Side-chain substitutions in a minibinder against a TnsA-like endonuclease

The target is the TnsA-like heteromeric transposase endonuclease subunit from Nocardiaceae.

Target sequence: MDGAFVRVRNEVGGLSTVPLRAVCVEHLVGLVPVRSLTWYSGQRSFPGWYWSSTMRAHVQYDSRIELSRLLIADFDPSVEEIVAQPFQLVERHDSVVVRRQIPDFLLVHSDRTVTVVNVKTPEALVDEGVRSTFDWVTAALATCRWRHEVWTGADPVLLANVRFLAGFRRPHHRQELLASVAREGPGHTVTEVERMLGNRSNWREIRPAVFHLLWRHILHASLDEPLSAAALLLGEAST

Starting binder: SRLEEVADFRVETYERMLRGGNEEAIVRLLADSDDPRELAAELAERSPELKRLIEREDFRRRVEEAIRR

Backbone model:
Amino acid sequence: MDGAFVRVRNEVGGLSTVPLRAVCVEHLVGLVPVRSLTWYSGQRSFPGWYWSSTMRAHVQYDSRIELSRLLIADFDPSVEEIVAQPFQLVERHDSVVVRRQIPDFLLVHSDRTVTVVNVKTPEALVDEGVRSTFDWVTAALATCRWRHEVWTGADPVLLANVRFLAGFRRPHHRQELLASVAREGPGHTVTEVERMLGNRSNWREIRPAVFHLLWRHILHASLDEPLSAAALLLGEAST
Amino acid sequence: SRLEEVADFRVETYERMLRGGNEEAIVRLLADSDDPRELAAELAERSPELKRLIEREDFRRRVEEAIRR
Repeated sequence: MDGAFVRVRNEVGGLSTVPLRAVCVEHLVGLVPVRSLTWYSGQRSFPGWYWSSTMRAHVQYDSRIELSRLLIADFDPSVEEIVAQPFQLVERHDSVVVRRQIPDFLLVHSDRTVTVVNVKTPEALVDEGVRSTFDWVTAALATCRWRHEVWTGADPVLLANVRFLAGFRRPHHRQELLASVAREGPGHTVTEVERMLGNRSNWREIRPAVFHLLWRHILHASLDEPLSAAALLLGEAST
Repeated sequence: SRLEEVADFRVETYERMLRGGNEEAIVRLLADSDDPRELAAELAERSPELKRLIEREDFRRRVEEAIRR
């Protein structure tokens, strides 16, 4: 086994092959996604584009389940970089490619760790070939001390709440209002904050500001239950 | 169901914004959603008020333009 290699998009837009251990993660950020080297007529309806607050740029996704994982990554305060289809992982034996796989995402965390994400439905994971490929991916990434995540979904209520909050992720709220909501919101419900800070000119802006601050983790609320106007807002924890 | 509670809260949030006279905020929220067309269909199904807004051709054009930004 010659070890794992990756095919990455180089600075001039072509693909180059390097040993996995030689990958510079910083060079992956900002490159265009590695696309399938072969297009088939049955593979379409996507890609879609998601504007990521983490990246301040659009990130491509190729399915609804990929978009769900992307939403969670974008909401996760520990994630600092999100790269779609970062490379094609390749295994060679006697210079012949015997396995290949394009991960769906690569995540760089605030503690500098790297997670490579493959997204599959539980139904697709029944296939032994899929599981065998992912076992190989896990083993290959472990040589770089990179984590492999095979993601199949999240709690539906949590995901619905994150999807709701994502509508407010763009930074176009008034800074004075955000500061007031951040200062006065902890210990109160969404409704109470609206009543405390609302006036004739700004009342329609209070809830969007609350939801934006929840997205940014400046305010917190329970996401294990449906968000509502009765949700209790908490400030940043002592960390 | 609990998922319907989240959906209801989303509808209420959009309805309050519409009543505040801010169509542009609704355009942005739809365009920034994870699936603008699915969200628009859900809002129209659950709210006659939002349905009337979404059925306007000029409003749909504004959303489509915002998605591309």

The structures and effects described here are all predictions from a model, and none has been checked by experiment.

Problem 1. What do R2Q, G20A and D32N together do to the starting binder?

Solution. They are predicted to improve binding. Binder Q2 stays against target V157 and P226 but loses the arginine's hydrogen bond to the target D224 backbone. Where glycine only grazed target W203 and R204, A20 rests on both and makes a backbone hydrogen bond to R204. Binder N32 trades a salt bridge with target R170 for a hydrogen bond, keeps its backbone bond to R169 and adds contact with G167. No single substitution can be credited, and all three pass into the current lead.

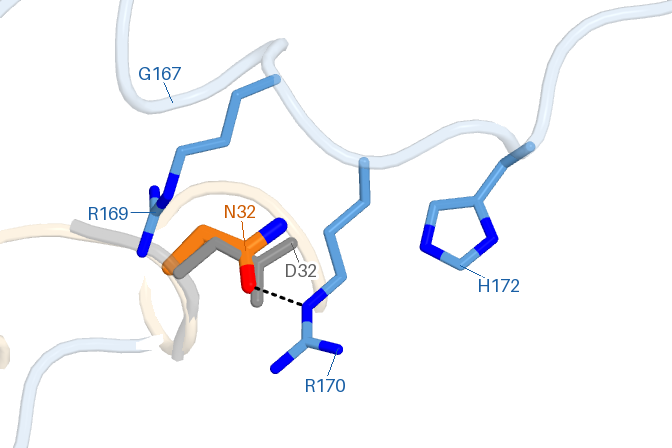
D32N beside target G167, R169, R170 and H172, with the old side chain gray, the new one orange and target residues blue. Each close-up shows one of several predicted models, with close polar atoms joined by dashes; a bond that most other predictions lack is treated as absent in the text.

Problem 2. How does the current lead respond to D34N?

Solution. This step is predicted to impair binding severely. In a binder loop, D34 lies against target L67 and L71 and forms a salt bridge with R163. The variant cannot be placed reliably on the target. Asparagine has nearly the same shape but no charge, so the lost salt bridge is a likely cause.

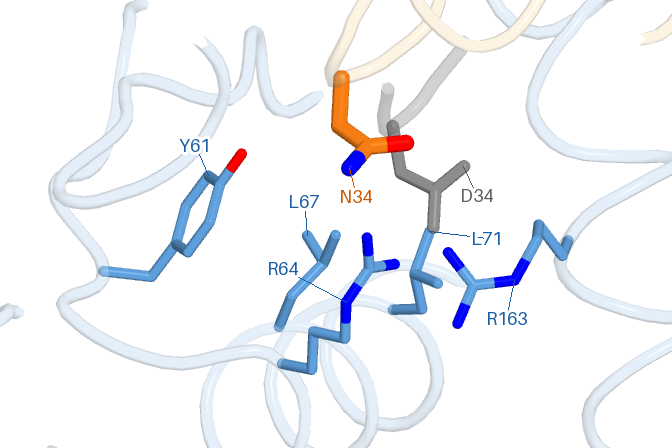
D34N among target R64, L67, L71 and R163.

Problem 3. What follows from F9H in the binder's first helix?

Solution. Histidine is predicted to impair binding greatly. Binder F9 nestles among target F164, F211, L227, S228 and A229, whereas the variant has no dependable bound structure. A smaller, more polar ring probably suits this largely hydrophobic patch poorly.

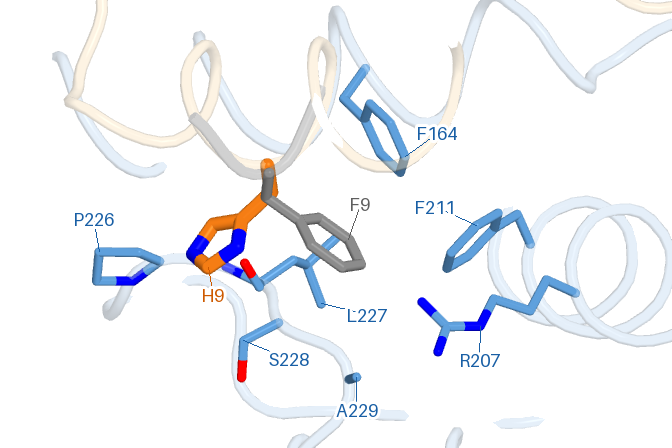
F9H, overlaid on the earlier design's pose, with target F164, F211, L227 and A229.

Problem 4. Suppose the binder takes V6A, F9L and R69K at once. What happens?

Solution. The combination is predicted to impair binding sharply. In the current lead, V6 touches target A160 and P226, F9 occupies the patch around target F164, and R69 only skims target H58 and R170. The new contacts are uncertain. Shrinking two hydrophobic side chains may loosen the first helix's fit, but this step cannot apportion blame.

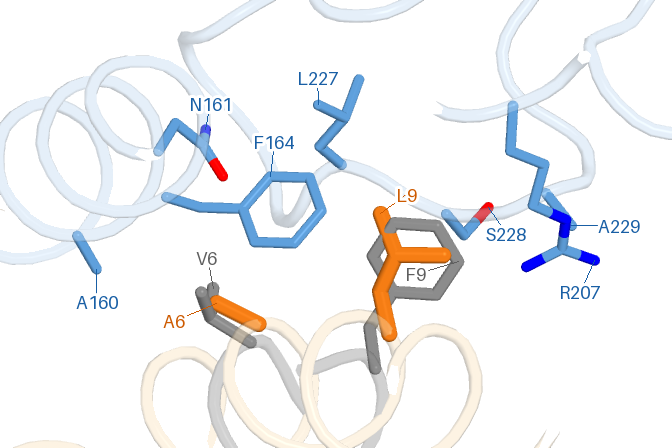
F9L and V6A near target A160, F164, L227 and A229.

Problem 5. What is the effect of L3F, near the binder's N terminus?

Solution. It is predicted to impair binding by a wide margin. Binder L3 sits on target P156 and V157, while F3 leaves both and meets A160. The rigid ring apparently cannot settle where the branched leucine does.

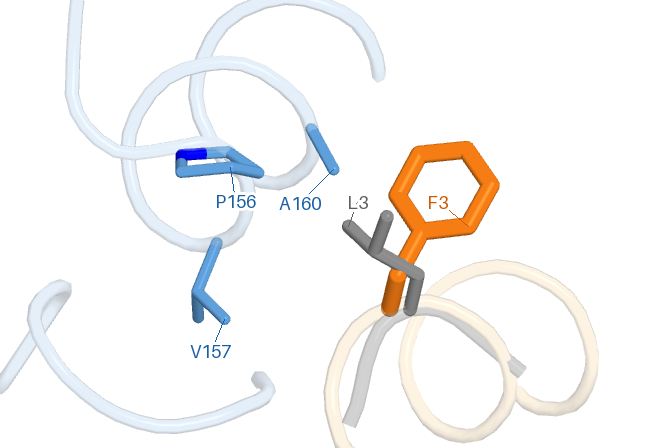
L3F with target P156, V157 and A160.

Problem 6. How does the binder fare with F9W, A20F and L29F?

Solution. Together they are predicted to impair binding heavily. Each enlarges a binder side chain already in contact: F9 by target F164 and F211, A20 by target W203 and R204, and L29 by target G167 and F168. No trustworthy arrangement emerges for the variant. Crowding is plausible, though it need not occur at all three sites.

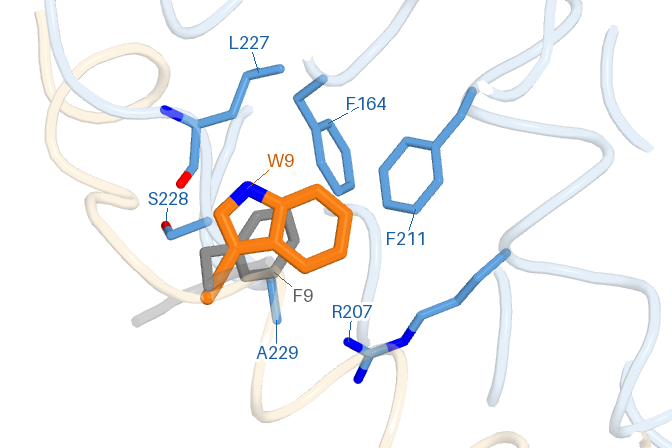
F9W, superimposed on the earlier design's pose, with target F164, R207, F211 and L227.

Problem 7. What does D34E do in the binder's loop?

Solution. Glutamate is predicted to impair binding strongly. Like aspartate, it touches target L67 and L71 and pairs with R163. Elsewhere, binder N32 loses target G167, binder E12 gains a salt bridge to target R207, and binder M17 meets target P208. These contacts do not explain so large a loss, but negative charge alone is evidently not enough here.

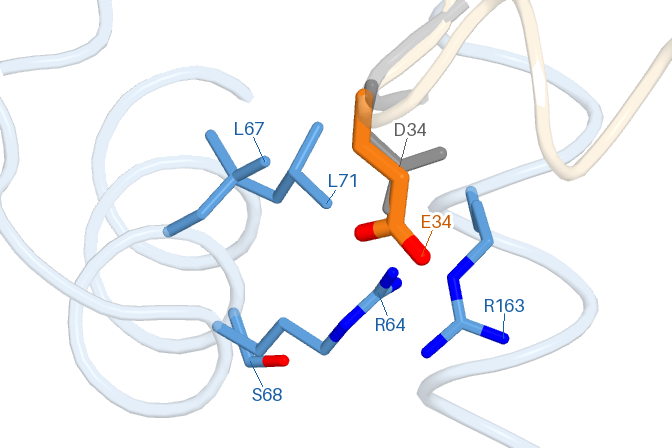
D34E alongside target R64, L67, L71 and R163.

Problem 8. What comes of V6Y in the binder's first helix?

Solution. The substitution is predicted to impair binding severely. Valine fits against target A160 and P226, but with tyrosine the binder's position is unresolved. The long ring with its polar tip may be too much for that space.

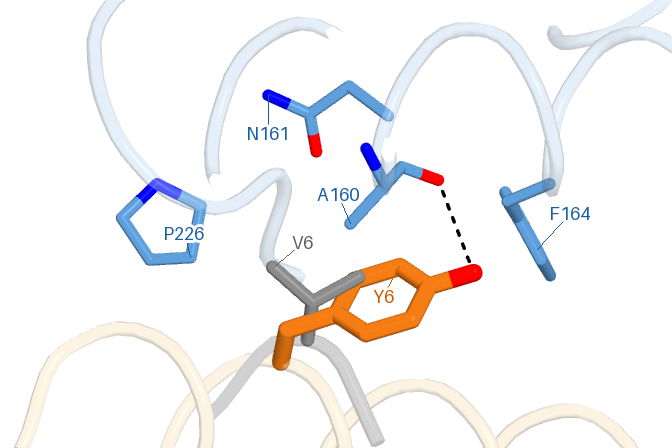
V6Y facing target A160, N161, F164 and P226.

Problem 9. What comes of V6I at the same position?

Solution. Isoleucine is predicted to improve binding. It keeps valine's contacts with target A160 and P226 and also reaches V157, suggesting that one extra carbon fills spare room while preserving the branched shape. Farther away, binder M17 gains target P208, binder E38 forms a salt bridge with target R163, and binder L29 loses target G167. V6I joins the current lead.

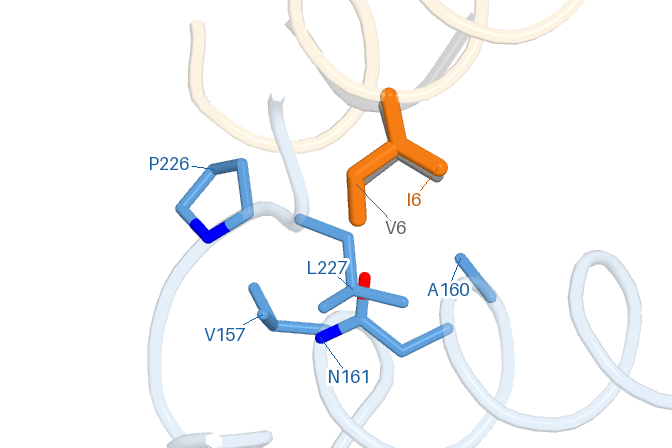
V6I facing target V157, A160, N161 and P226.

Problem 10. How do L3M, F9W and R69Y jointly affect the current lead?

Solution. This set is predicted to impair binding greatly. It alters binder L3, which lies on target P156 and V157, along with the well-enclosed F9 and the peripheral R69. The resulting complex is too uncertain to show new contacts. F9W is a suspect because it also appears in step 6, but neither step isolates it.

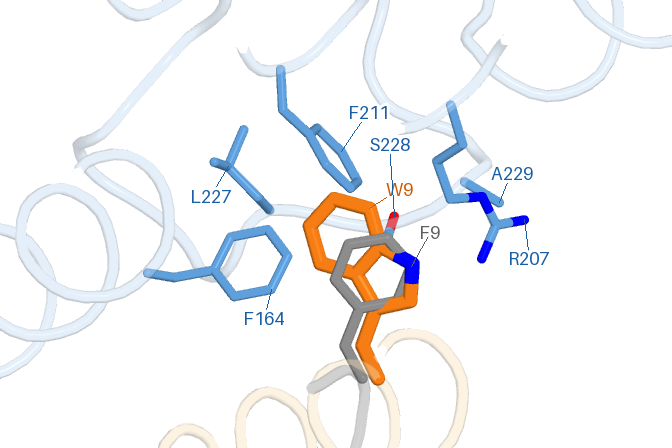
F9W amid target F164, R207, F211 and L227.

Problem 11. What about R69Q, at the binder's C terminus?

Solution. Predicted binding is essentially unchanged. Arginine and glutamine alike hardly reach target H58 and R170, which probably explains the indifference. Elsewhere, binder L29 regains target G167 and binder R10 is no longer near the like charge of target R163, while binder M17 and N22 lose target P208 and R204, respectively. The current lead keeps R69.

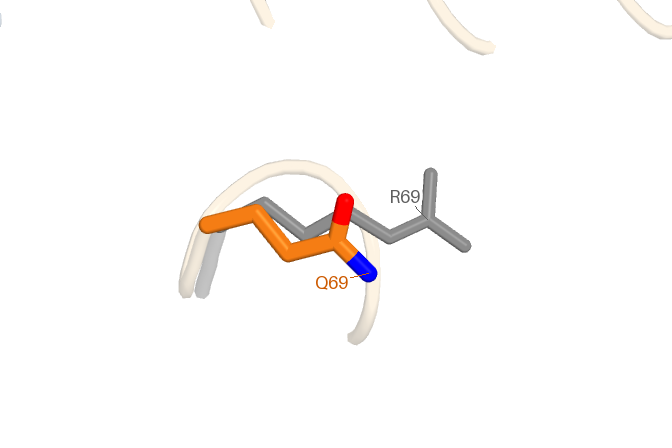
R69Q, with no target residue near enough to be drawn.

Problem 12. What happens when the binder carries F9R?

Solution. Arginine is predicted to impair binding drastically. It replaces the ring that lies against target F164 and F211, and no reliable binding geometry results. Putting a positive charge into this mostly nonpolar site, near target R207, is probably costly. As with histidine, the site seems to resist a more polar occupant.

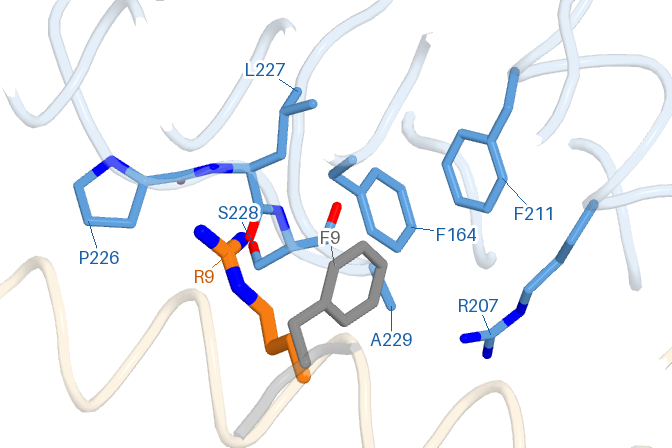
F9R, laid over the earlier design's pose, with target F164, R207, F211 and L227.

Problem 13. What does L29F do by itself in the binder's second helix?

Solution. On its own, it is predicted to improve binding. Leucine in the current lead rests only on target F168, whereas phenylalanine also reaches H173 and P208, ring-bearing neighbors that plausibly suit an aromatic face. Target R207 gains contact with binder F9, a salt bridge with E12 and a hydrogen bond with T13, although binder T13 and M17 lose target F164 and P208, respectively. L29F enters the current lead, showing that a rejected combination, as in step 6, can contain a useful substitution.

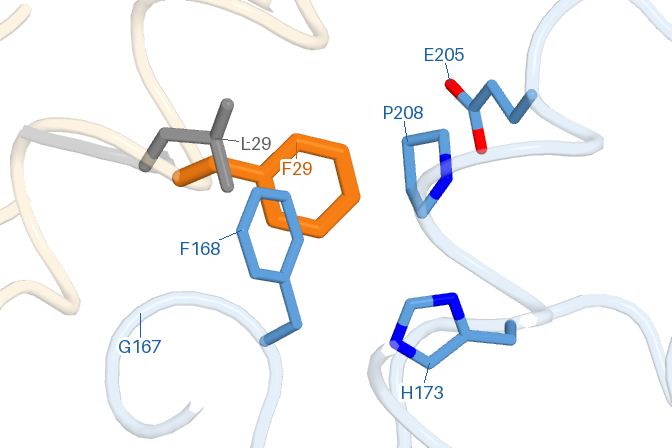
L29F next to target G167, F168, H173 and P208.

Problem 14. How does M17F in the binder's first helix turn out?

Solution. It is predicted to impair binding substantially. Methionine only brushes target P208, and phenylalanine makes fuller contact there. However, binder F29 loses target H173 and binder T13 no longer rests against target R207, even as binder R10 gains a hydrogen bond to the target R163 backbone. The added ring may win its contact at its neighbors' expense.

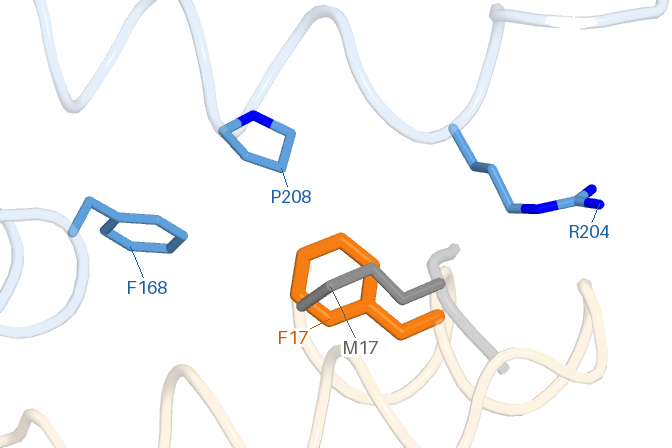
M17F near target F168, R204 and P208.

Problem 15. What is the result of I6Y in the current lead?

Solution. Tyrosine is predicted to impair binding sharply. Binder I6 now touches target V157, A160, N161 and P226. Y6 keeps P226 and hydrogen-bonds to the A160 backbone, but gives up the other packing. Binder Q2 and L3 also lose target V157, and L3 loses P156. The bulky ring seems to pry the start of the helix away, consistent with step 8.

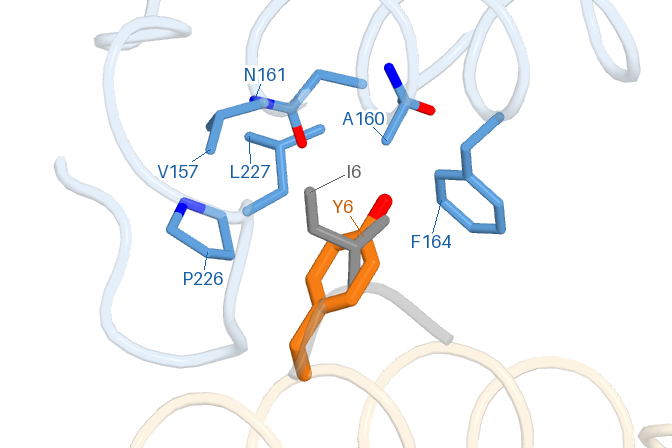
I6Y among target V157, A160, N161 and P226.

The best design overall carries R2Q, V6I, G20A, L29F and D32N, and is predicted to bind far better than the starting binder.

Final binder: SQLEEIADFRVETYERMLRAGNEEAIVRFLANSDDPRELAAELAERSPELKRLIEREDFRRRVEEAIRR

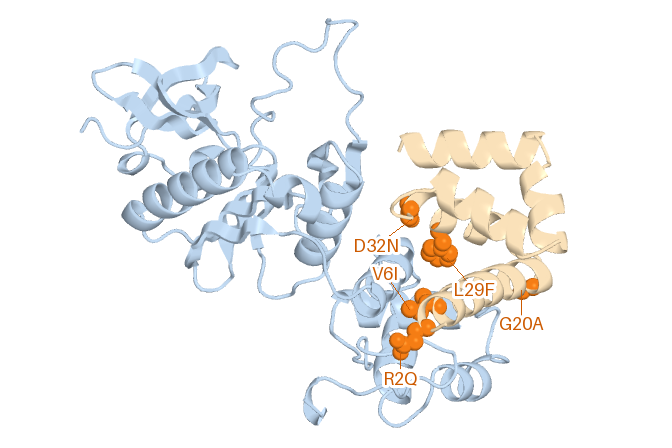
The whole final complex, with the target pale blue, the binder pale orange and side chains that differ from the start as orange spheres.

For this target, the predictions favor a closely fitted hydrophobic face on the binder's first helix: leucine at 3 against target P156 and V157, isoleucine at 6 against target A160 and P226, and phenylalanine at 9 against target F164 and F211. On the second helix, they favor phenylalanine at 29, reaching target F168, H173 and P208. Binder Q2, A20 and N32 are supported only as a group, and position 69 appears to matter little.

Acidic binder residues meet the target's arginines. Aspartate at 34, paired with target R163, is strongly preferred over asparagine or glutamate. The modelled complex also pairs binder D35 and E38 with target R64, and binder E12 with target R207, though no step varies them. The predictions argue against histidine or arginine at binder position 9, tyrosine at 6, and phenylalanine at 3 or 17. Extra bulk seems to pay only where it extends a side chain's existing packing.